Researcher: The target is HipA N-terminal subdomain 1 domain-containing protein: MQTFKDIETGRFYQFDSEVIADNTGGRYVFRSPFGLLNVPLTLVPASLDDMPVQPLPDPAPVSRYQGREAMRLTPYPKEGRPDWTLFDAFEELLNDPATPAYYRRAWDELLAFEWGSAMLHAAADVLGLTLAQRLDLFSLAATLKA

The starting minibinder is: SYTVEIRDPKTGRVLRTVTAFEDGVPIEPSRVRAVRLEWDGNLVTVYVPYIDKNGRRRVLPIVVDLLRQ

Predicted complex (target, then binder):
Amino acid sequence: MQTFKDIETGRFYQFDSEVIADNTGGRYVFRSPFGLLNVPLTLVPASLDDMPVQPLPDPAPVSRYQGREAMRLTPYPKEGRPDWTLFDAFEELLNDPATPAYYRRAWDELLAFEWGSAMLHAAADVLGLTLAQRLDLFSLAATLKA
Amino acid sequence: SYTVEIRDPKTGRVLRTVTAFEDGVPIEPSRVRAVRLEWDGNLVTVYVPYIDKNGRRRVLPIVVDLLRQ
Repeated sequence: MQTFKDIETGRFYQFDSEVIADNTGGRYVFRSPFGLLNVPLTLVPASLDDMPVQPLPDPAPVSRYQGREAMRLTPYPKEGRPDWTLFDAFEELLNDPATPAYYRRAWDELLAFEWGSAMLHAAADVLGLTLAQRLDLFSLAATLKA
Repeated sequence: SYTVEIRDPKTGRVLRTVTAFEDGVPIEPSRVRAVRLEWDGNLVTVYVPYIDKNGRRRVLPIVVDLLRQ
């Protein structure tokens, strides 16, 4: 997606990579395989970081069962371990001597997974989970009922 | 059928998935070209250019309110 901002309205536009943005006439015009697009002549290139989409609310807490089950349902393959889940990866992390010992206690004793948990985000950082993946895990967990 | 993912620009999380329909029937991906999104706060308009059953070029607007289901 290519991102542009309308300097007159402040609105943002995103175009598929097939769209050709051409400014040889001093203003951006946009061509598609179907011809010239009907969009404002006041569009200028913009950064994704400038987009004003309000953050959605933080996910609600989920139960320990829900969080653990969502992790069991999430593939996390490694070389030599193609059937691994995120649950397996988290258990391996907890067994690593470099991991703070209180992670195991929190994992064993907390009855809920909370978005505000510094430990969960620190563990997710080590495991290479993006923010989107963490949000998706909470969304999945919320659907799981025992 | 052809679907479009509206993603949070800061996190990359999928906020909404939209399916394009022509007369209640999903549009085949091969008939779609050069999709664009227009953002107005939490309102996102997805424009889906496609070739209709008669071979004519059409644009389908789909309005999404990210604060609603």

Modeller: All structures and outcomes here are computed, not measured.

Researcher: Binder Leu37 pairs backbones with target Gln14, and Asn42 grazes target Val53 and Gln54. What happens to affinity with Leu37→Ile + Asn42→His?

Modeller: Predicted affinity rises, making this the incumbent. Ile37 keeps the pairing and adds packing on target Met1, while His42 brushes target Pro55. Either mutation could be responsible.

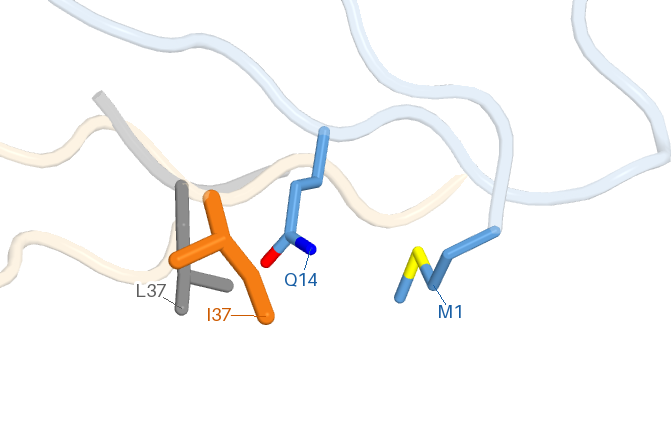
Leu37→Ile beside target Met1 and Gln14, with the old side chain gray, the new orange and target residues blue. The close-ups each come from a single predicted structure, whose polar contacts are dashed; a bond that most other predictions lack is treated as absent in the text.

Researcher: Give me a call on Ala34→Arg + Ile37→Val + Asp40→Gln + Arg57→Glu. The old residues contact target Glu18, Met1 and Gln14, Arg11, and Phe34, respectively.

Modeller: Cut; predicted binding worsens sharply, and no reliable pose emerges. Gln40 lacks the charge for Asp40's salt bridge to target Arg11, one possible cause among several.

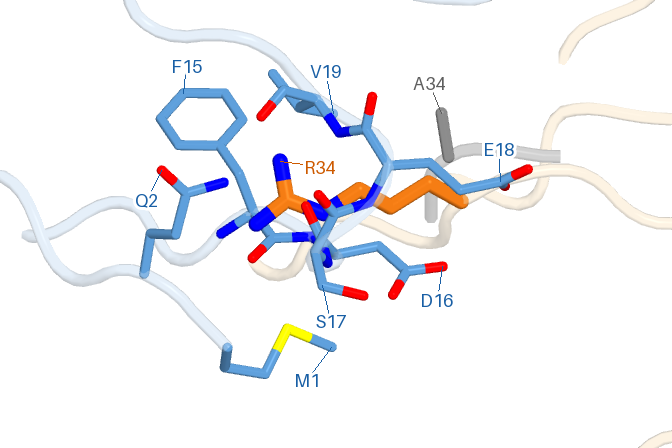
Ala34→Arg overlaid on the earlier pose, near target Asp16, Glu18 and Val19.

Researcher: Binder Lys10 hydrogen-bonds to the backbone of target Asp49 and Met51; Ala34, Glu38 and Ile51 meet target Glu18, Tyr13 and Phe34. Could Lys10→Arg + Ala34→Asp + Glu38→Asp + Ile51→Val cost some grip?

Modeller: Yes, the modelled grip loosens greatly, leaving the placement uncertain. Asp34 might repel target Glu18, and the shorter residues at 38 and 51 might miss their partners.

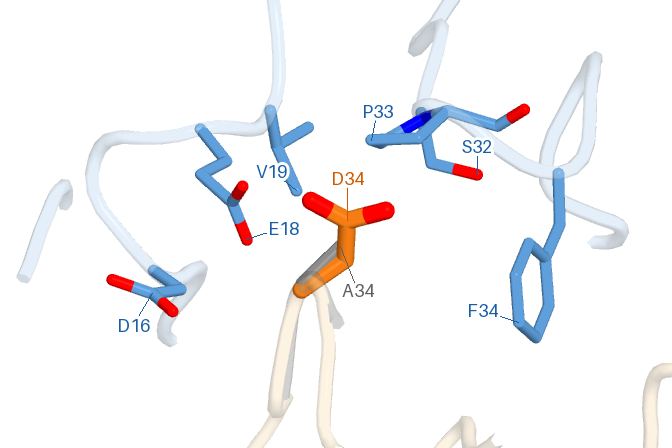
Ala34→Asp overlaid on the earlier pose, near target Asp16, Glu18 and Phe34.

Researcher: Judge Arg36→Met, where the binder's arginine lies against target Phe15 and Val39. Does binding drop?

Modeller: No, predicted binding climbs, and this becomes the incumbent. Met36 packs on the same pair. It probably suits that nonpolar patch by offering a long, flexible chain with no charge to bury.

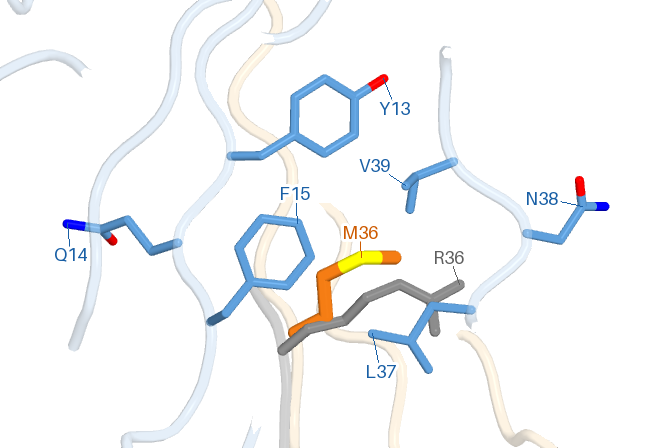
Arg36→Met beside target Phe15 and Val39.

Researcher: What happens with Leu15→Glu + Asp40→Glu + Tyr50→His + Leu67→Phe? Leu15 rests on target Gln54 and Leu56, Asp40 pairs with target Arg11, Tyr50 skims target Phe34, and Leu67 meets target Pro55.

Modeller: Predicted affinity falls steeply, with no dependable pose. Glu15 puts charge into a hydrophobic contact, and Glu40, though still acidic, may be too long.

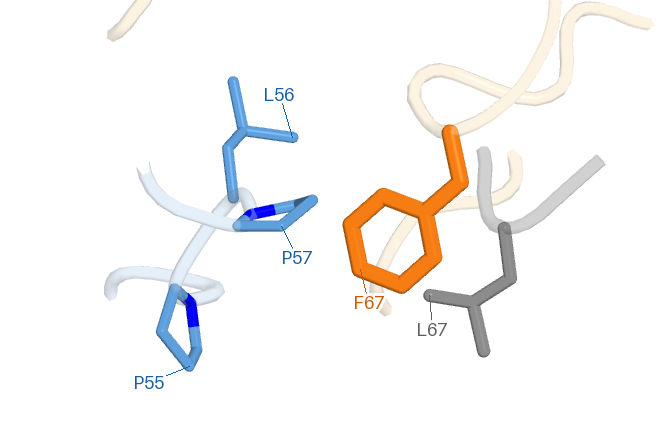
Leu67→Phe near target Pro55, Leu56 and Pro57.

Researcher: Binder Ile37 packs on target Met1 and pairs with target Gln14. Reverting with Ile37→Leu: keep, cut or indifferent?

Modeller: Indifferent; predicted binding is flat, so Ile37 stays. Leucine loses Met1 but retains the backbone pairing. The Met1 contact seems dispensable, hinting that His42 mattered more in the first variant.

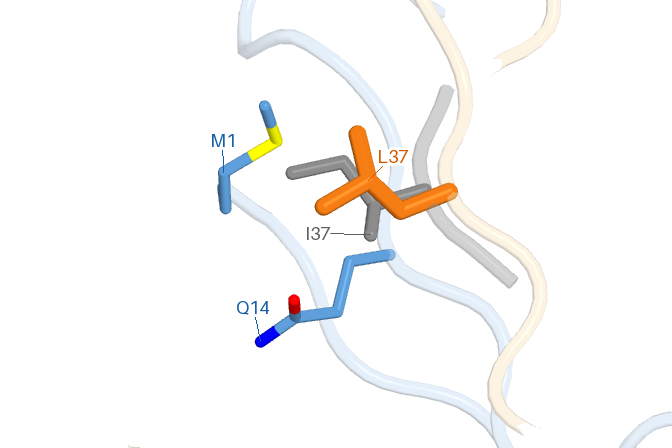
Ile37→Leu beside target Met1 and Gln14.

Researcher: Could Lys10→Trp + Arg13→Asp weaken the hold? Lys10 bonds to target Asp49 and Met51 and packs on Val53, while Arg13 lies on target Leu135.

Modeller: Yes, the predicted hold is far weaker, and the binder has no clear position. Tryptophan probably cannot reproduce lysine's hydrogen bonds, and Asp13 brings negative charge toward a helix bearing target Asp136.

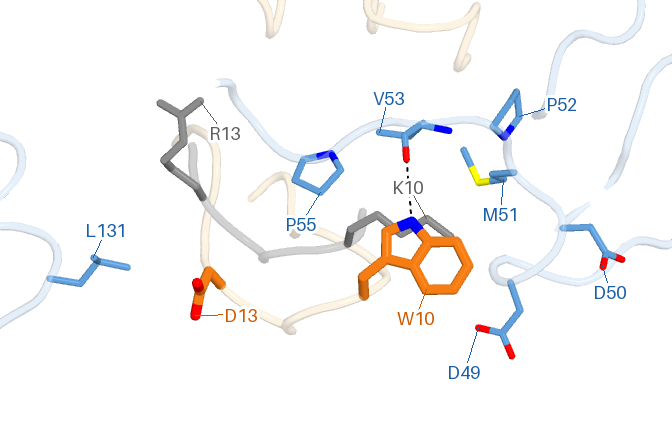
Lys10→Trp + Arg13→Asp near target Asp49, Met51, Val53 and Leu131.

Researcher: Binder Arg13 touches target Leu135, Met36 target Phe15 and Val39, Ile37 target Met1 and Gln14, and Leu67 target Pro55. Does binding drop with Arg13→Leu + Met36→Thr + Ile37→Pro + Leu67→Asp?

Modeller: Yes, predicted binding drops heavily, and the pose is unresolved. Proline has no backbone amide hydrogen, so Pro37 may break the strand pairing, though the other mutations could contribute.

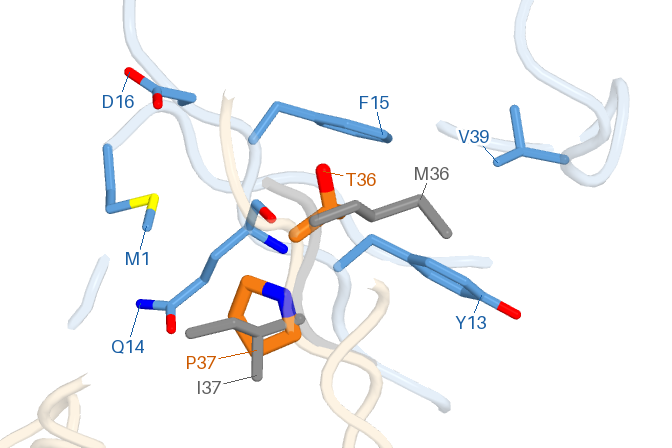
Met36→Thr + Ile37→Pro overlaid on the earlier pose, near target Met1, Gln14, Phe15 and Val39.

Researcher: What does Arg13→Asn + Val35→Tyr + Asp40→Pro + Leu67→Phe do to affinity? Val35 pairs backbones with target Asp16; the others contact target Leu135, Arg11 and Pro55.

Modeller: Computed affinity falls a long way, without a trustworthy pose. Pro40 gives up the salt bridge and may distort the end of the binder's pairing strand.

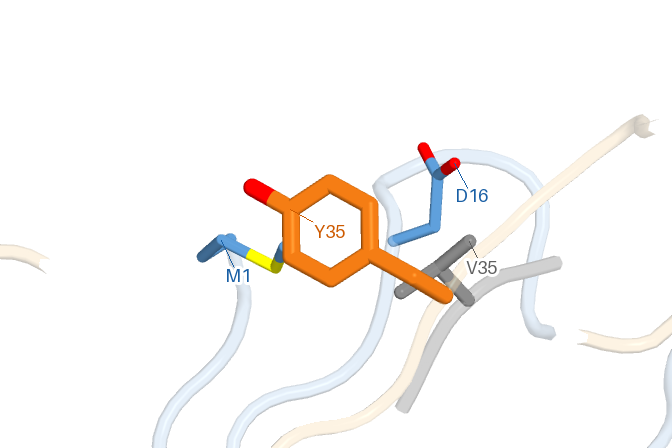
Val35→Tyr overlaid on the earlier pose, near target Met1 and Asp16.

Researcher: Your call on Pro9→Glu + Asp40→Asn + Tyr50→Asn + Leu66→Val? The originals touch target Leu48 and Met51, Arg11, Phe34 (lightly), and Gln54, respectively.

Modeller: Cut; predicted binding is much worse, with no settled arrangement. Asn40 keeps aspartate's shape without its charge, and Glu9 plausibly fits poorly against nonpolar partners.

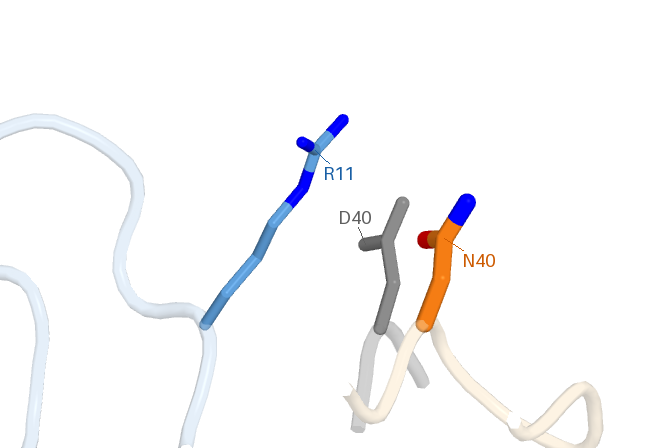
Asp40→Asn overlaid on the earlier pose, beside target Arg11.

Researcher: Binder Phe21 has no consistent target contact. Could Phe21→Glu cost any grip?

Modeller: No, the predicted grip stays about the same, and the incumbent stands. Glu21 makes no lasting contact either, which likely explains the tolerance.

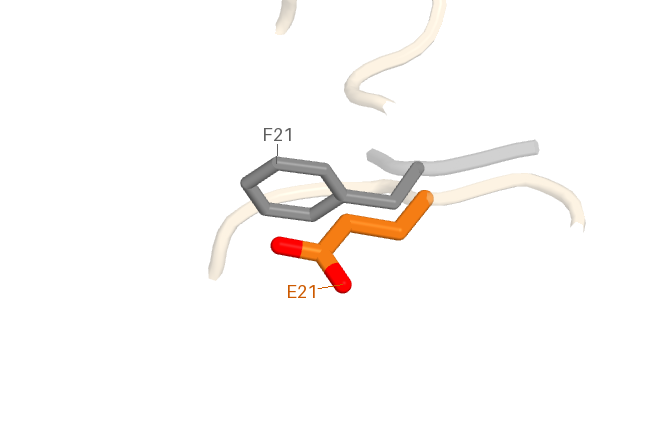
Phe21→Glu, with no target residue close enough to draw.

Researcher: Judge Thr11→Asn + Phe21→Glu + Leu43→Ile + Pro49→Gln. Thr11 grazes target Leu131 and Ala132, Pro49 packs on target Phe34, and the other two lack steady contacts. Does binding drop?

Modeller: No, predicted binding climbs, and all four join the incumbent. Asn11 packs on target Leu131, and Gln49 keeps Phe34 while hydrogen-bonding to target Ser32. Binder Val35 gains a hydrogen bond to target Asp16 as Ala34 loses its bond to target Glu18. Positions 11 and 49 are the likeliest contributors, but neither is isolated.

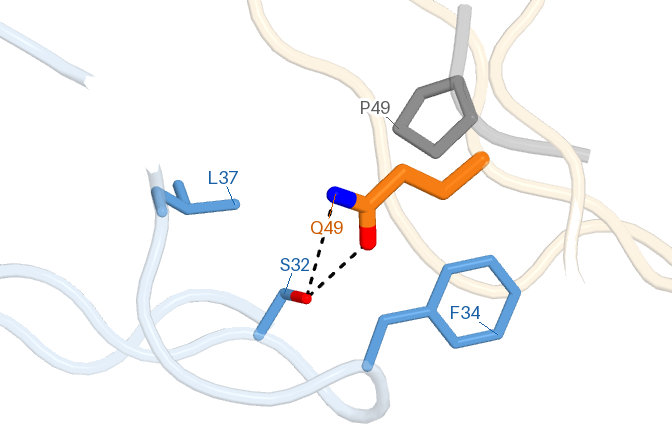
Pro49→Gln beside target Ser32, Phe34 and Leu37.

Researcher: Binder Asp40 still pairs with target Arg11, and Tyr50 skims target Phe34. What happens with Asp40→Ser + Tyr50→Arg?

Modeller: Predicted affinity plunges, and no convincing pose remains. Losing the salt bridge is a plausible cause, although replacing Tyr50 might also unsettle the binder's sheet.

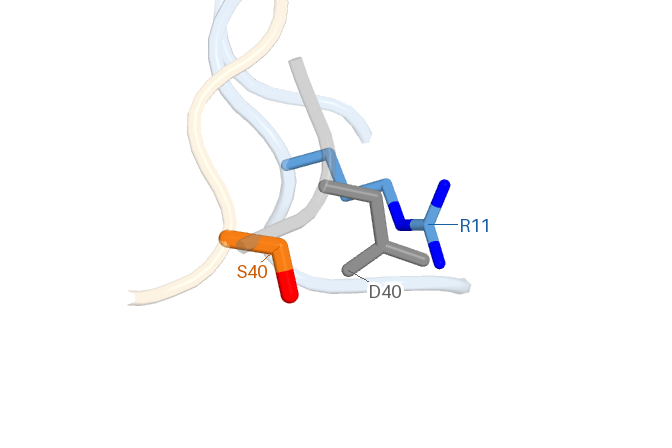
Asp40→Ser beside target Arg11.

Researcher: Keep or cut Asp8→Asn + Arg33→His + Ile37→Arg + Arg57→Pro? The old residues meet target Gln54, Pro33 and Phe34, Met1 and Gln14, and Phe34, respectively.

Modeller: Cut; predicted binding worsens greatly, even though Arg37 keeps its contacts and adds a salt bridge to target Asp16. Asn8 loses target Gln54, His33 loses target Pro33, and binder Pro9 leaves target Leu48. Pro57 still touches Phe34 but may strain its own strand. Together these apparently outweigh the new bridge.

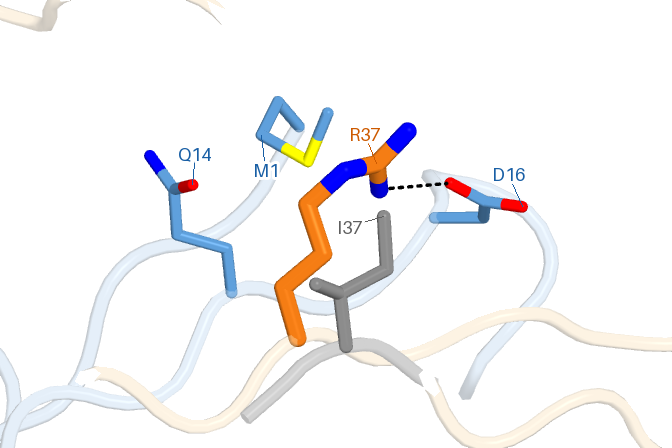
Ile37→Arg beside target Met1, Gln14 and Asp16.

Researcher: Binder Arg13 and Ile51 pack on target Leu135 and Phe34, while Arg58 and Leu67 brush target Phe34 and Pro55. Could Arg13→Ala + Ile51→Phe + Arg58→Lys + Leu67→Met loosen the grip?

Modeller: Yes, severely in the prediction, and the placement is unreliable. Alanine may be too short to reach Leu135, and Phe51 may crowd the target's ring.

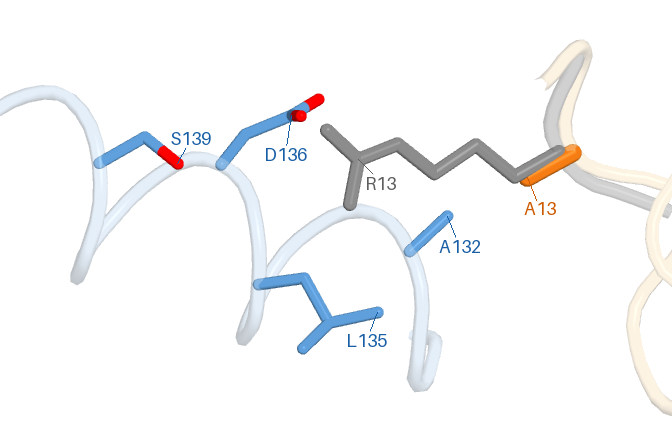
Arg13→Ala overlaid on the earlier pose, near target Ala132, Leu135, Asp136 and Ser139.

Researcher: Does binding drop with Asp8→Glu + Asn11→Arg + Glu38→Asp + Ile51→Pro? Glu38 bridges to target Arg11 and hydrogen-bonds to Tyr13; the others pack on target Gln54, Leu131 and Phe34.

Modeller: Yes, predicted binding drops sharply, with the pose left uncertain. Asp38 may fall short of both partners, and Pro51 could disrupt a binder strand.

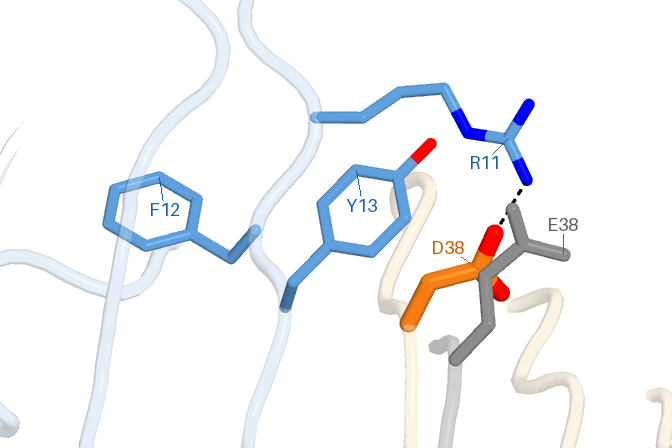
Glu38→Asp beside target Arg11, Phe12 and Tyr13.

Researcher: Which design comes out best, and what does this target want?

Modeller: The best carries Thr11→Asn + Phe21→Glu + Arg36→Met + Leu37→Ile + Asn42→His + Leu43→Ile + Pro49→Gln. It has a confidently modelled interface and is predicted to bind far better than the start: SYTVEIRDPKNGRVLRTVTAEEDGVPIEPSRVRAVMIEWDGHIVTVYVQYIDKNGRRRVLPIVVDLLRQ

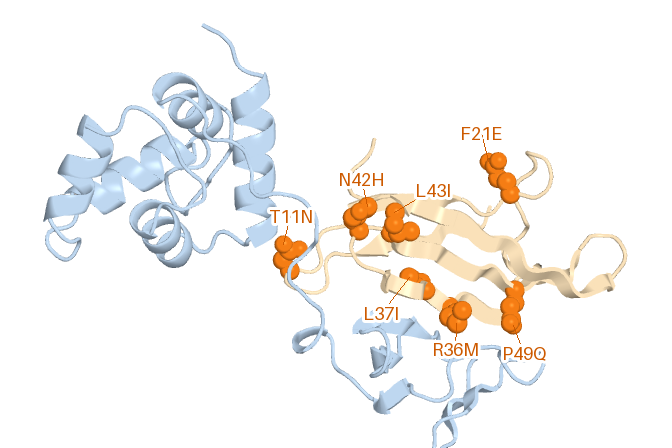
The final complex, with the target pale blue, the binder pale orange and changed side chains as orange spheres.

The predictions favor a binder strand whose residues 35, 37 and 39 pair backbones with target Asp16, Gln14 and Phe12, with Trp39 also packing on target Phe12 and Met51. Position 36 prefers methionine to arginine against target Phe15 and Val39, the only gain traced to one mutation. Position 37 accepts isoleucine or leucine.

The favored design keeps acidic Glu38 and Asp40 at target Arg11, and surrounds target Phe34 with Arg33, Gln49, Ile51 and Arg57. Its loop places Pro9 on target Leu48 and Met51, Lys10's amine by the target backbone, and Arg13's long chain on target Leu135. Binder Leu15 and His42 cover target Gln54 to Leu56.

The predictions argue against prolines introduced into strands, charges on nonpolar contacts, and replacing Arg13, Glu38, Asp40 or Ile51. Those changes always came with other mutations, so each warning remains an inference.